Researcher: A lysine juts from the end of a target helix, beside a largely hydrophobic surface. The target is the succinate dehydrogenase flavoprotein subunit from Rhodobacterales, and the design is a 93-residue minibinder.

The target sequence is: MRILQAISVAFTLGACLQANDAAGTVARNTAKTVVNGVVAQKFIGVNAAPITDCVIDNASRGEIFEIAKAGATSVIPATVEIVTGIAPRPDTMHCISKNGLGLFT

The starting binder is: SEIIDELKKIVKKGGKPNRVIREKKDGIVEFLRSDGSVMFFFKLKKEKHRKELIRIVEKYKKLFKKEGGSEKLFEKALIDILKLVFIAIKDDY

A model of the two together, with the target as the first chain:
């Protein structure tokens, strides 16, 4: 009983640490999907993925987690505010201009 | 790239705004090659955003004629257009 409870507690703690690392990965991947959904409506006939990647690469960890919430529910105005706040940053615009030229093929 | 090359051709021919962009139904705006084919397009639902796009395009056509086309000047034009698109995304939600 005590040995099984101690093993269970250690496994649970390890799972929480792994879940935090996995949550960060899931949040980033989810945020990419959300951002792509937000921007793709405007970039018809081009691949929006380079734009999406540039937005995510210039987002803070907190912004990524807030964007990722929309993947579990729906895109709301607050989600769009975060995405459209990241995009005009100089680093984001330079990223898009350098990596997004193919989006106009 | 193809986009830069086509824009340089349009600027050299003295293209007008209606020869660079073409408005379609449902807020679709087409960017045109020098032969009139569609290079790419995006959706701007609101008239104010389409008018602003025309102003941006006219601004940079004038600058391209004055200074000659360059990748740096084209990058500035692309950034201004992209900023407008993100404003439109925000305003449309």
């Amino acid at each position: 009983m005590r040995i099984l409870q101690a093993i269970s507690v250690a496994f649970t703690l390890g799972a929480c640490l792994q879940a935090n690392d996995a949550a960060g990965t899931v949040a980033r991947n989810t945020a990419k999907t959300v951002v792509n959904g937000v921007v793709a409506q405007k970039f018809i006939g081009v691949n929006a993925a380079p734009i999406t990647d540039c937005v995510i690469d210039n987002a803070s960890r907190g912004e990524i987690f807030e964007i990722a919430k929309a993947g579990a529910t729906s895109v709301i105005p607050a989600t769009v505010e975060i995405v459209t706040g990241i995009a005009p940053r100089p680093d984001t615009m330079h990223c898009i201009s350098k990596n997004g030229l193919g989006l106009f093929t | 790239s193809e986009i830069i090359d086509e824009l340089k051709k349009i600027v050299k021919k003295g293209g007008k705004p209606n020869r660079v962009i073409r408005e379609k139904k449902d807020g679709i705006v087409e960017f045109l090659r020098s032969d009139g084919s569609v290079m790419f397009f995006f959706k701007l639902k609101k008239e104010k955003h389409r008018k602003e796009l025309i102003r941006i395009v006219e601004k940079y056509k004038k600058l391209f004629k004055k200074e000659g086309g360059s990748e740096k000047l084209f990058e500035k034009a692309l950034i201004d257009i992209l900023k407008l698109v993100f404003i439109a995304i925000k305003d449309d939600y």

Modeller: That lysine is the target's K42. The binder meets this site mainly with its third helix and third strand. Each variant is compared with the parent sequence, meaning the best design so far. All structures and binding effects here are computed, not measured.

Researcher: How is predicted binding affected by A88→M in the binder?

Modeller: Positively, so this becomes the parent sequence. On the third helix, alanine and methionine alike only graze target K42, which explains little. The benefit may be indirect, as the binder gains contacts with target L101, L103 and F104.

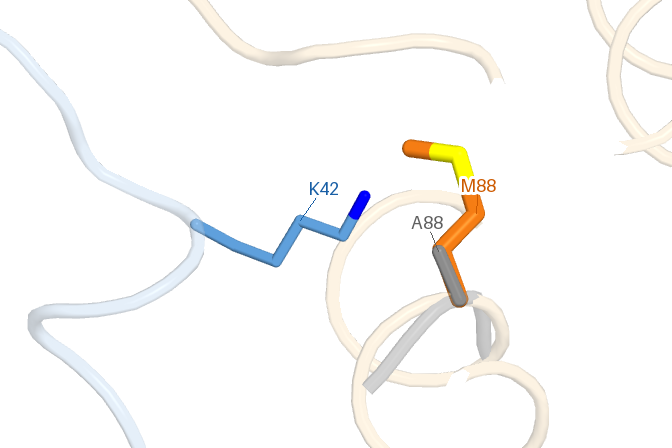
A88→M beside target K42, with the old side chain gray, the new one orange and target residues blue. Only one of the repeated predictions is pictured each time, with dashes for its possible hydrogen bonds; the text follows the consensus of the predictions, so the two can differ.

Researcher: Is R33→K + M39→F + E75→K expected to increase affinity for the target?

Modeller: No; a decrease is expected. Loop position 33 stays marginal, and phenylalanine at strand position 39 adds contact with target V46. Helix position 75 loses hydrogen bonds to target H94 and S97 and a salt bridge to K98. That charge reversal is a plausible cause, though it isn't isolated.

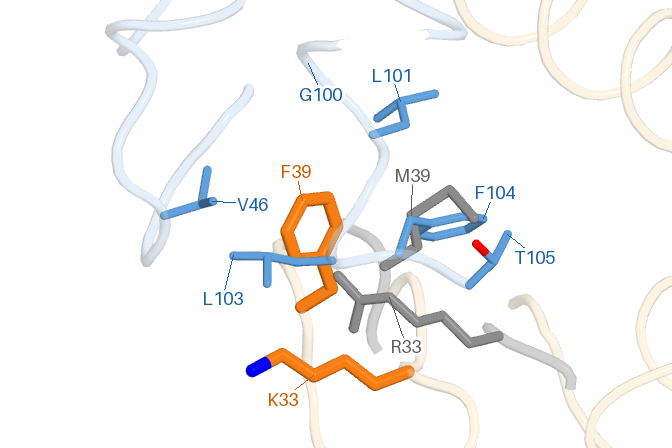
M39→F and R33→K with target V46, L101, L103 and F104.

Researcher: What happens to binding when the binder carries F42→R + E71→P + I79→R?

Modeller: It is predicted to deteriorate sharply. In the parent sequence, binder F42 skims target K42, E71 meets target F104, and I79 meets target M93. The variant cannot be placed reliably. Proline may disturb the helix, and arginines may suit these hydrophobic positions poorly.

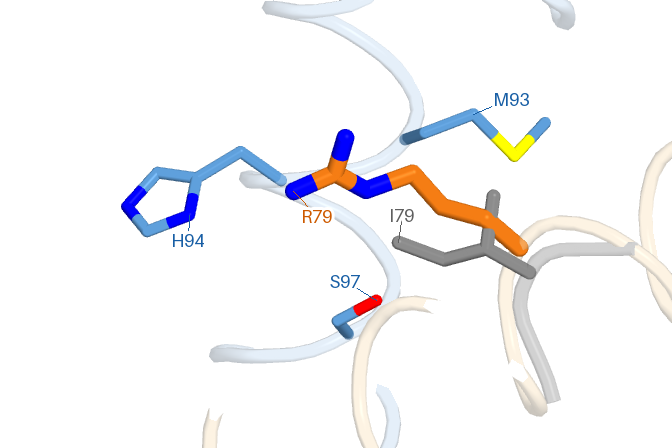
I79→R with target M93, H94 and S97.

Researcher: How is binding affected by F42→L alone?

Modeller: Negatively, in the prediction. Either side chain only brushes target K42, but the neighbouring binder K43 loses its backbone hydrogen bond to that lysine. Perhaps the strand sits less well.

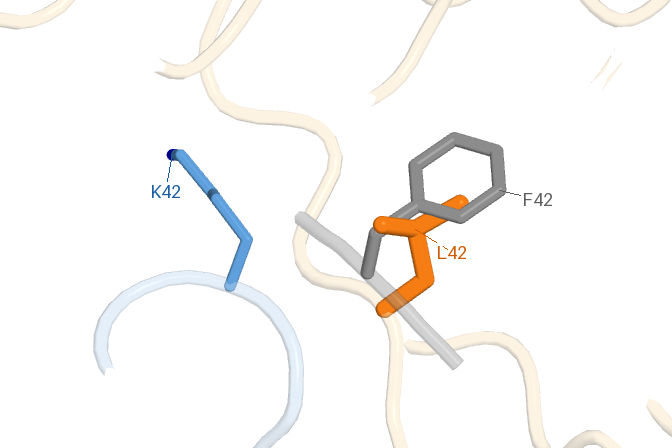
F42→L beside target K42.

Researcher: Is K43→Q + L78→V + K83→S expected to raise affinity?

Modeller: No; a drop is expected. Strand position 43 keeps its backbone hydrogen bond. On the helix, valine no longer reaches target S97, while serine gives up target P88 and most contact with M93. Shorter side chains probably loosen the fit, but no single edit can be blamed.

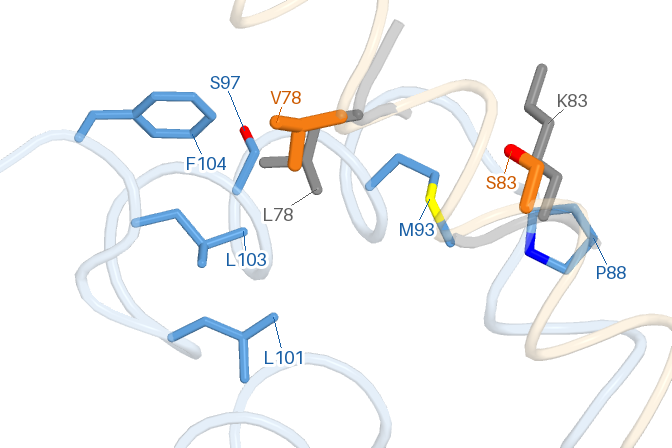
L78→V and K83→S with target P88, M93, S97 and L103.

Researcher: What happens to binding with F41→A + K90→W + Y93→V?

Modeller: Predicted binding stays about level. Alanine keeps the strand's backbone bond to target I44. Tryptophan spreads over target valines including V35, V38 and V80, while the smaller terminal residue loses target I76, P77 and a hydrogen bond to V75. The binder shifts, and gains may offset losses. The parent sequence stays.

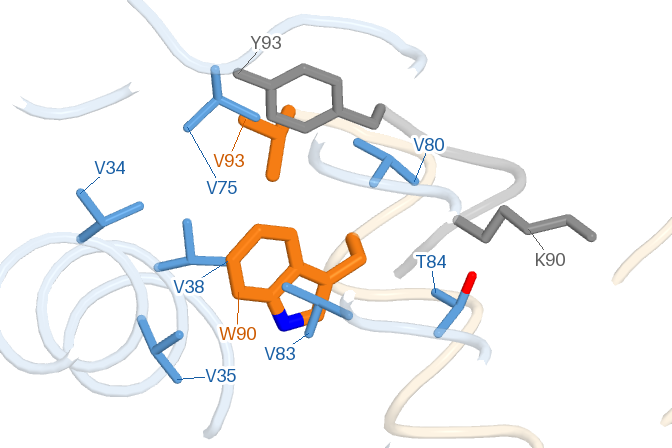
K90→W and Y93→V with target V35, V38, V75, V80 and T84.

Researcher: How is predicted binding affected by K90→Q?

Modeller: It isn't, really. Late in the third helix, lysine lies against target E81 and T84. Glutamine leaves E81 and hydrogen-bonds to T84, apparently an even trade, and the edit isn't kept.

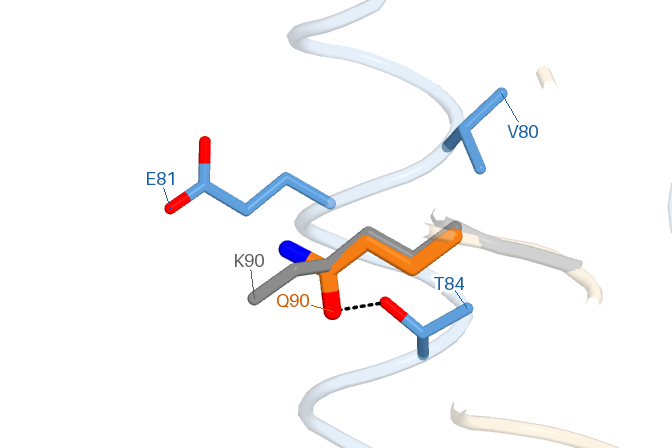
K90→Q with target V80, E81 and T84.

Researcher: Is F41→K expected to increase affinity?

Modeller: Yes, an increase is expected, and the edit joins the parent sequence. Lysine retains the backbone bond and packing with target I44, losing only the touch on G45. The contacts don't explain the gain; this strand position may prefer a flexible, charged side chain to an aromatic ring.

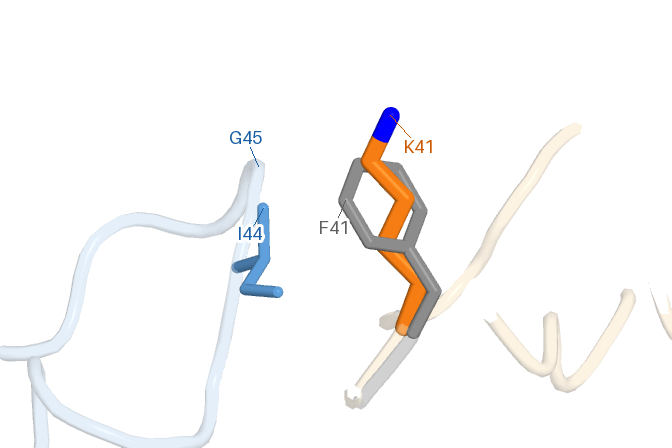
F41→K with target I44 and G45.

Researcher: What happens when the binder carries D92→Q?

Modeller: Binding is predicted to deteriorate. At the helix end, aspartate forms a salt bridge with target K42. Glutamine hydrogen-bonds to target Q41 and K42 instead, which seems a poor substitute for the charge pair. Binder K43 and Y93 also lose hydrogen bonds.

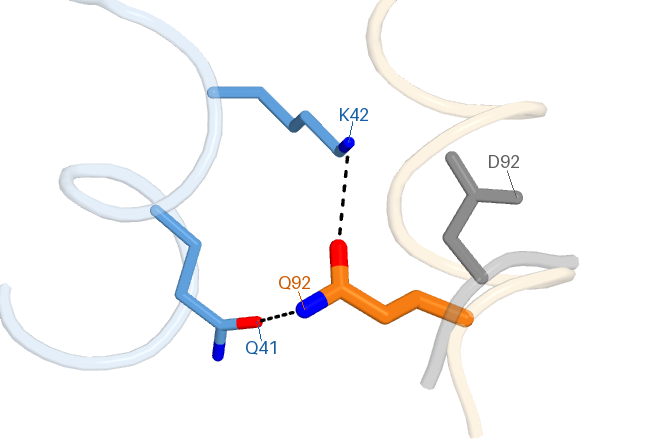
D92→Q with target Q41 and K42.

Researcher: How is binding affected by R33→W + F42→L + K43→V?

Modeller: Positively, by prediction, and all three enter the parent sequence. Loop position 33, formerly just brushing target L101, now rests tryptophan against F104. Leucine engages target F43, and valine adds packing against target K42 while bonding to it backbone to backbone. The binder shifts, its helix gaining contact with target L101. Since F42→L alone is unfavourable, its effect may depend on its companions, or they may outweigh it.

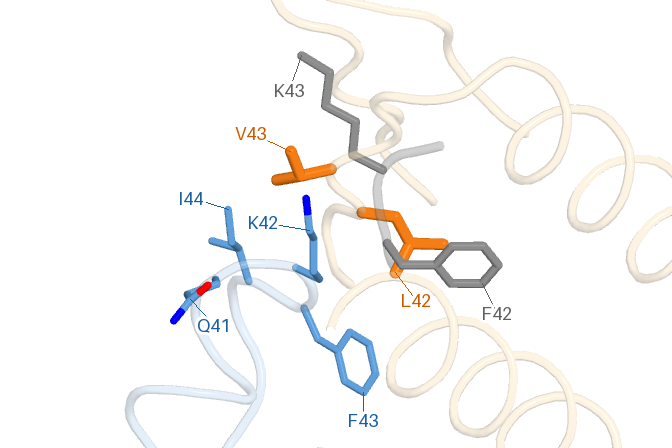
K43→V and F42→L with target Q41, K42, F43 and I44.

Researcher: Is M39→Q expected to increase affinity?

Modeller: No; a large decrease is expected. Both side chains reach target F104 from the strand, but binder L78 loses that ring and E75 loses packing against target L101. A polar amide probably fits this hydrophobic cluster less well than methionine.

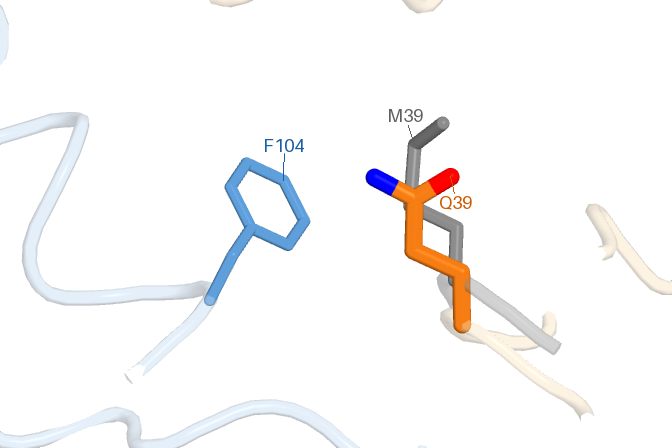
M39→Q beside target F104.

Researcher: What happens to binding with W33→R + E75→K + M88→A?

Modeller: It is expected to weaken. Arginine finds no steady partner where tryptophan meets target F104. Position 75 trades target G100 and L101, including a hydrogen bond, for S97, and alanine scarcely reaches target K42, which methionine now lies against. Any of these losses could contribute.

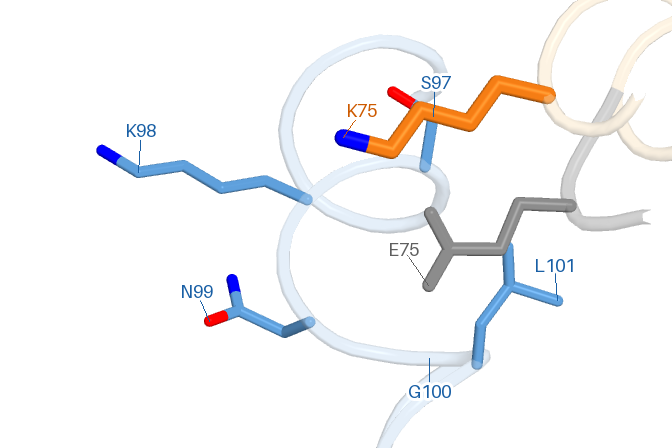
E75→K with target S97, K98, G100 and L101.

Researcher: How is predicted binding affected by M88→D?

Modeller: Very negatively. Aspartate gains a salt bridge to target K42, but methionine's packing goes, and binder W33 and M39 lose target F104. Binder D92 already offers that lysine a negative charge, so position 88 may serve better as a nonpolar surface for the lysine's hydrocarbon stem.

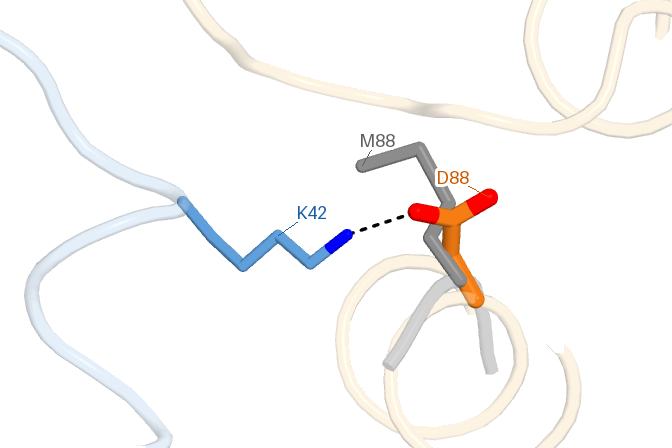
M88→D beside target K42.

Researcher: Is D92→Q expected to raise affinity in the current parent sequence?

Modeller: No; a steep fall is expected. Hydrogen bonds to target Q41 and K42 again replace the salt bridge, and binder W33 loses target F104. A penalty in both backgrounds suggests that the charge matters.

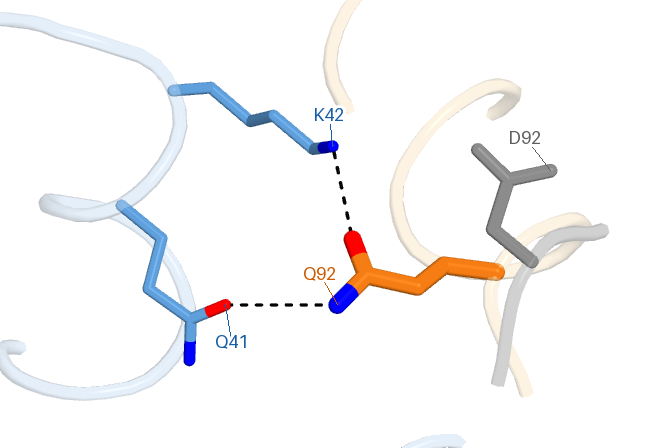
D92→Q beside target Q41 and K42.

Researcher: What happens when the binder carries K41→Y?

Modeller: Modelled binding deteriorates greatly. Tyrosine still touches target I44, but the backbone hydrogen bond is gone, and helix contacts with target L101 and K42 are lost. The ring may pull the strand out of alignment.

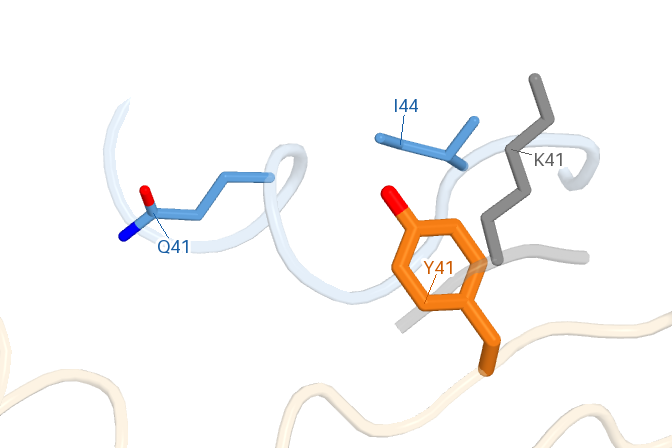
K41→Y with target Q41 and I44.

Researcher: How is binding affected by L42→Y?

Modeller: The predicted effect is strongly negative. Leucine sits against target F43, whereas the tyrosine variant has no dependable bound arrangement. A larger ring with a hydroxyl may not fit there, though no contacts are available to confirm that.

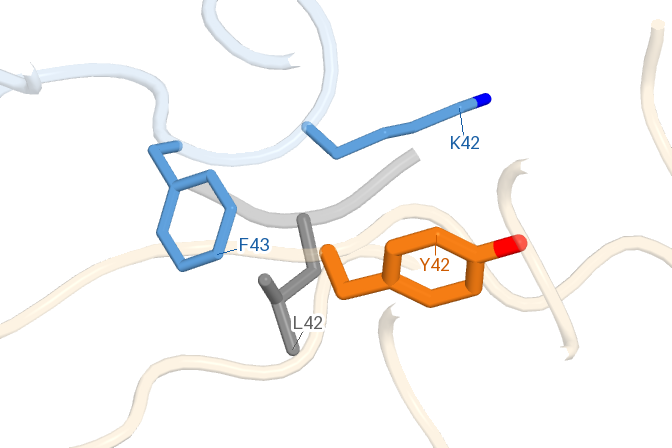
L42→Y with target K42 and F43.

Researcher: Is K41→F expected to increase affinity?

Modeller: No; a large decrease is expected. Lysine's backbone pairs with target I44, but restoring phenylalanine leaves the complex too uncertain to interpret. Together with the tyrosine variant, this suggests that aromatics suit position 41 poorly.

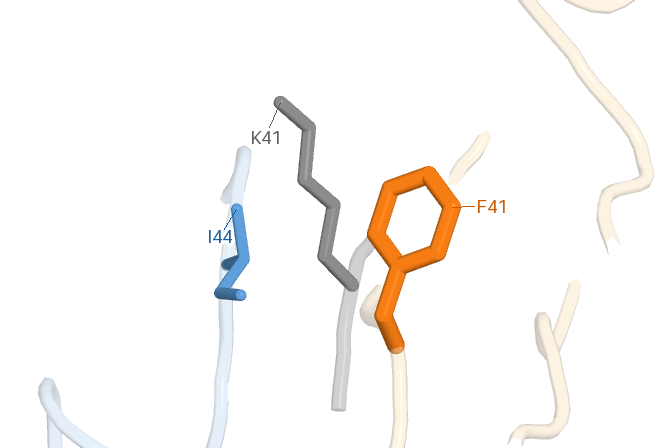
K41→F beside target I44.

Researcher: What happens to binding with K41→R?

Modeller: It is predicted to stay level, so lysine remains. Arginine preserves the backbone bond to target I44 without lysine's packing against it. That packing seems dispensable when the side chain is still long, flexible and positive.

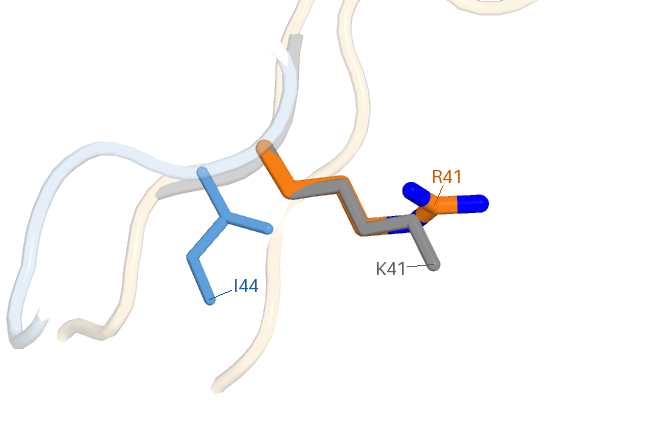
K41→R beside target I44.

Researcher: How is predicted binding affected by L82→S?

Modeller: Negatively. From the middle of the third helix, leucine nestles among target F43, I51 and I96. Serine hardly reaches them, probably leaving a hydrophobic hollow underfilled.

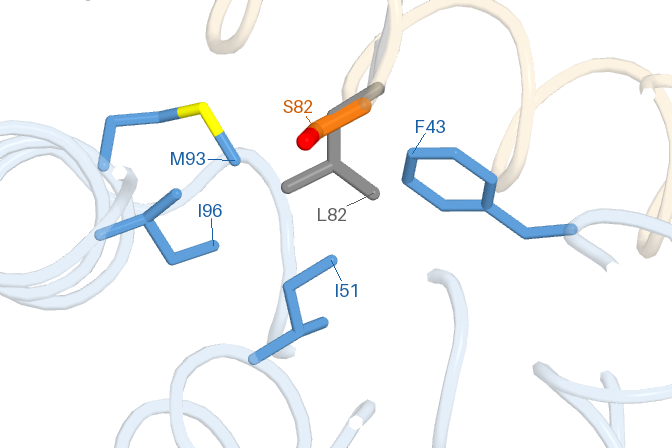
L82→S with target F43, I51, M93 and I96.

Researcher: Which design comes out best overall?

Modeller: The one carrying R33→W + F41→K + F42→L + K43→V + A88→M. It is predicted to bind far better than the start, and its interface is modelled with confidence.

Its sequence is: SEIIDELKKIVKKGGKPNRVIREKKDGIVEFLWSDGSVMFKLVLKKEKHRKELIRIVEKYKKLFKKEGGSEKLFEKALIDILKLVFIMIKDDY

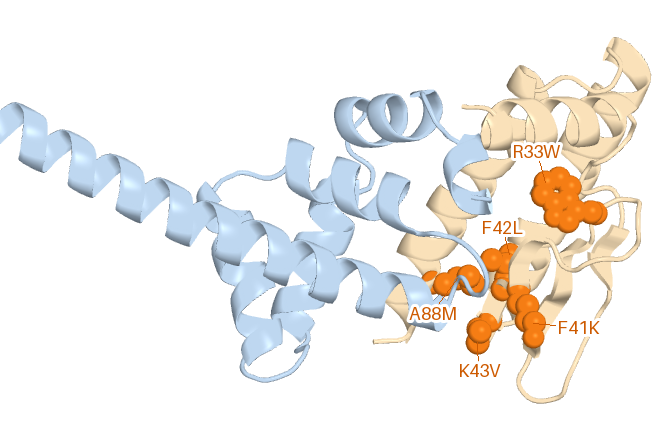
The whole final complex, with the target pale blue, the binder pale orange and side chains that differ from the start as orange spheres.

Researcher: What does this target want from a binder?

Modeller: The predictions favour a hydrophobic helix face beside a strand that pairs with the target's backbone. On the helix, binder L82 fills the space by target F43, I51 and I96. Binder F86 and I89 extend that face, though no variant tests them. Around target F104, the favoured arrangement is a nonpolar cluster of binder W33, M39, F40, F74 and L78.

On the strand, binder positions 41 and 43 bond to the backbones of target I44 and K42. Lysine or arginine is favoured at 41, with leucine at 42 and valine at 43 supported only as a set with W33. Target K42 is best met by both methionine at binder position 88 and aspartate at 92. Position 90 is more tolerant.

The predictions argue against aromatics at binder position 41, tyrosine at 42, glutamine at 39 or 92, and serine at 82. Lysine at 75 is suspect, but appears only alongside other edits. They also disfavour aspartate at 88, where a new salt bridge comes at the cost of nonpolar packing.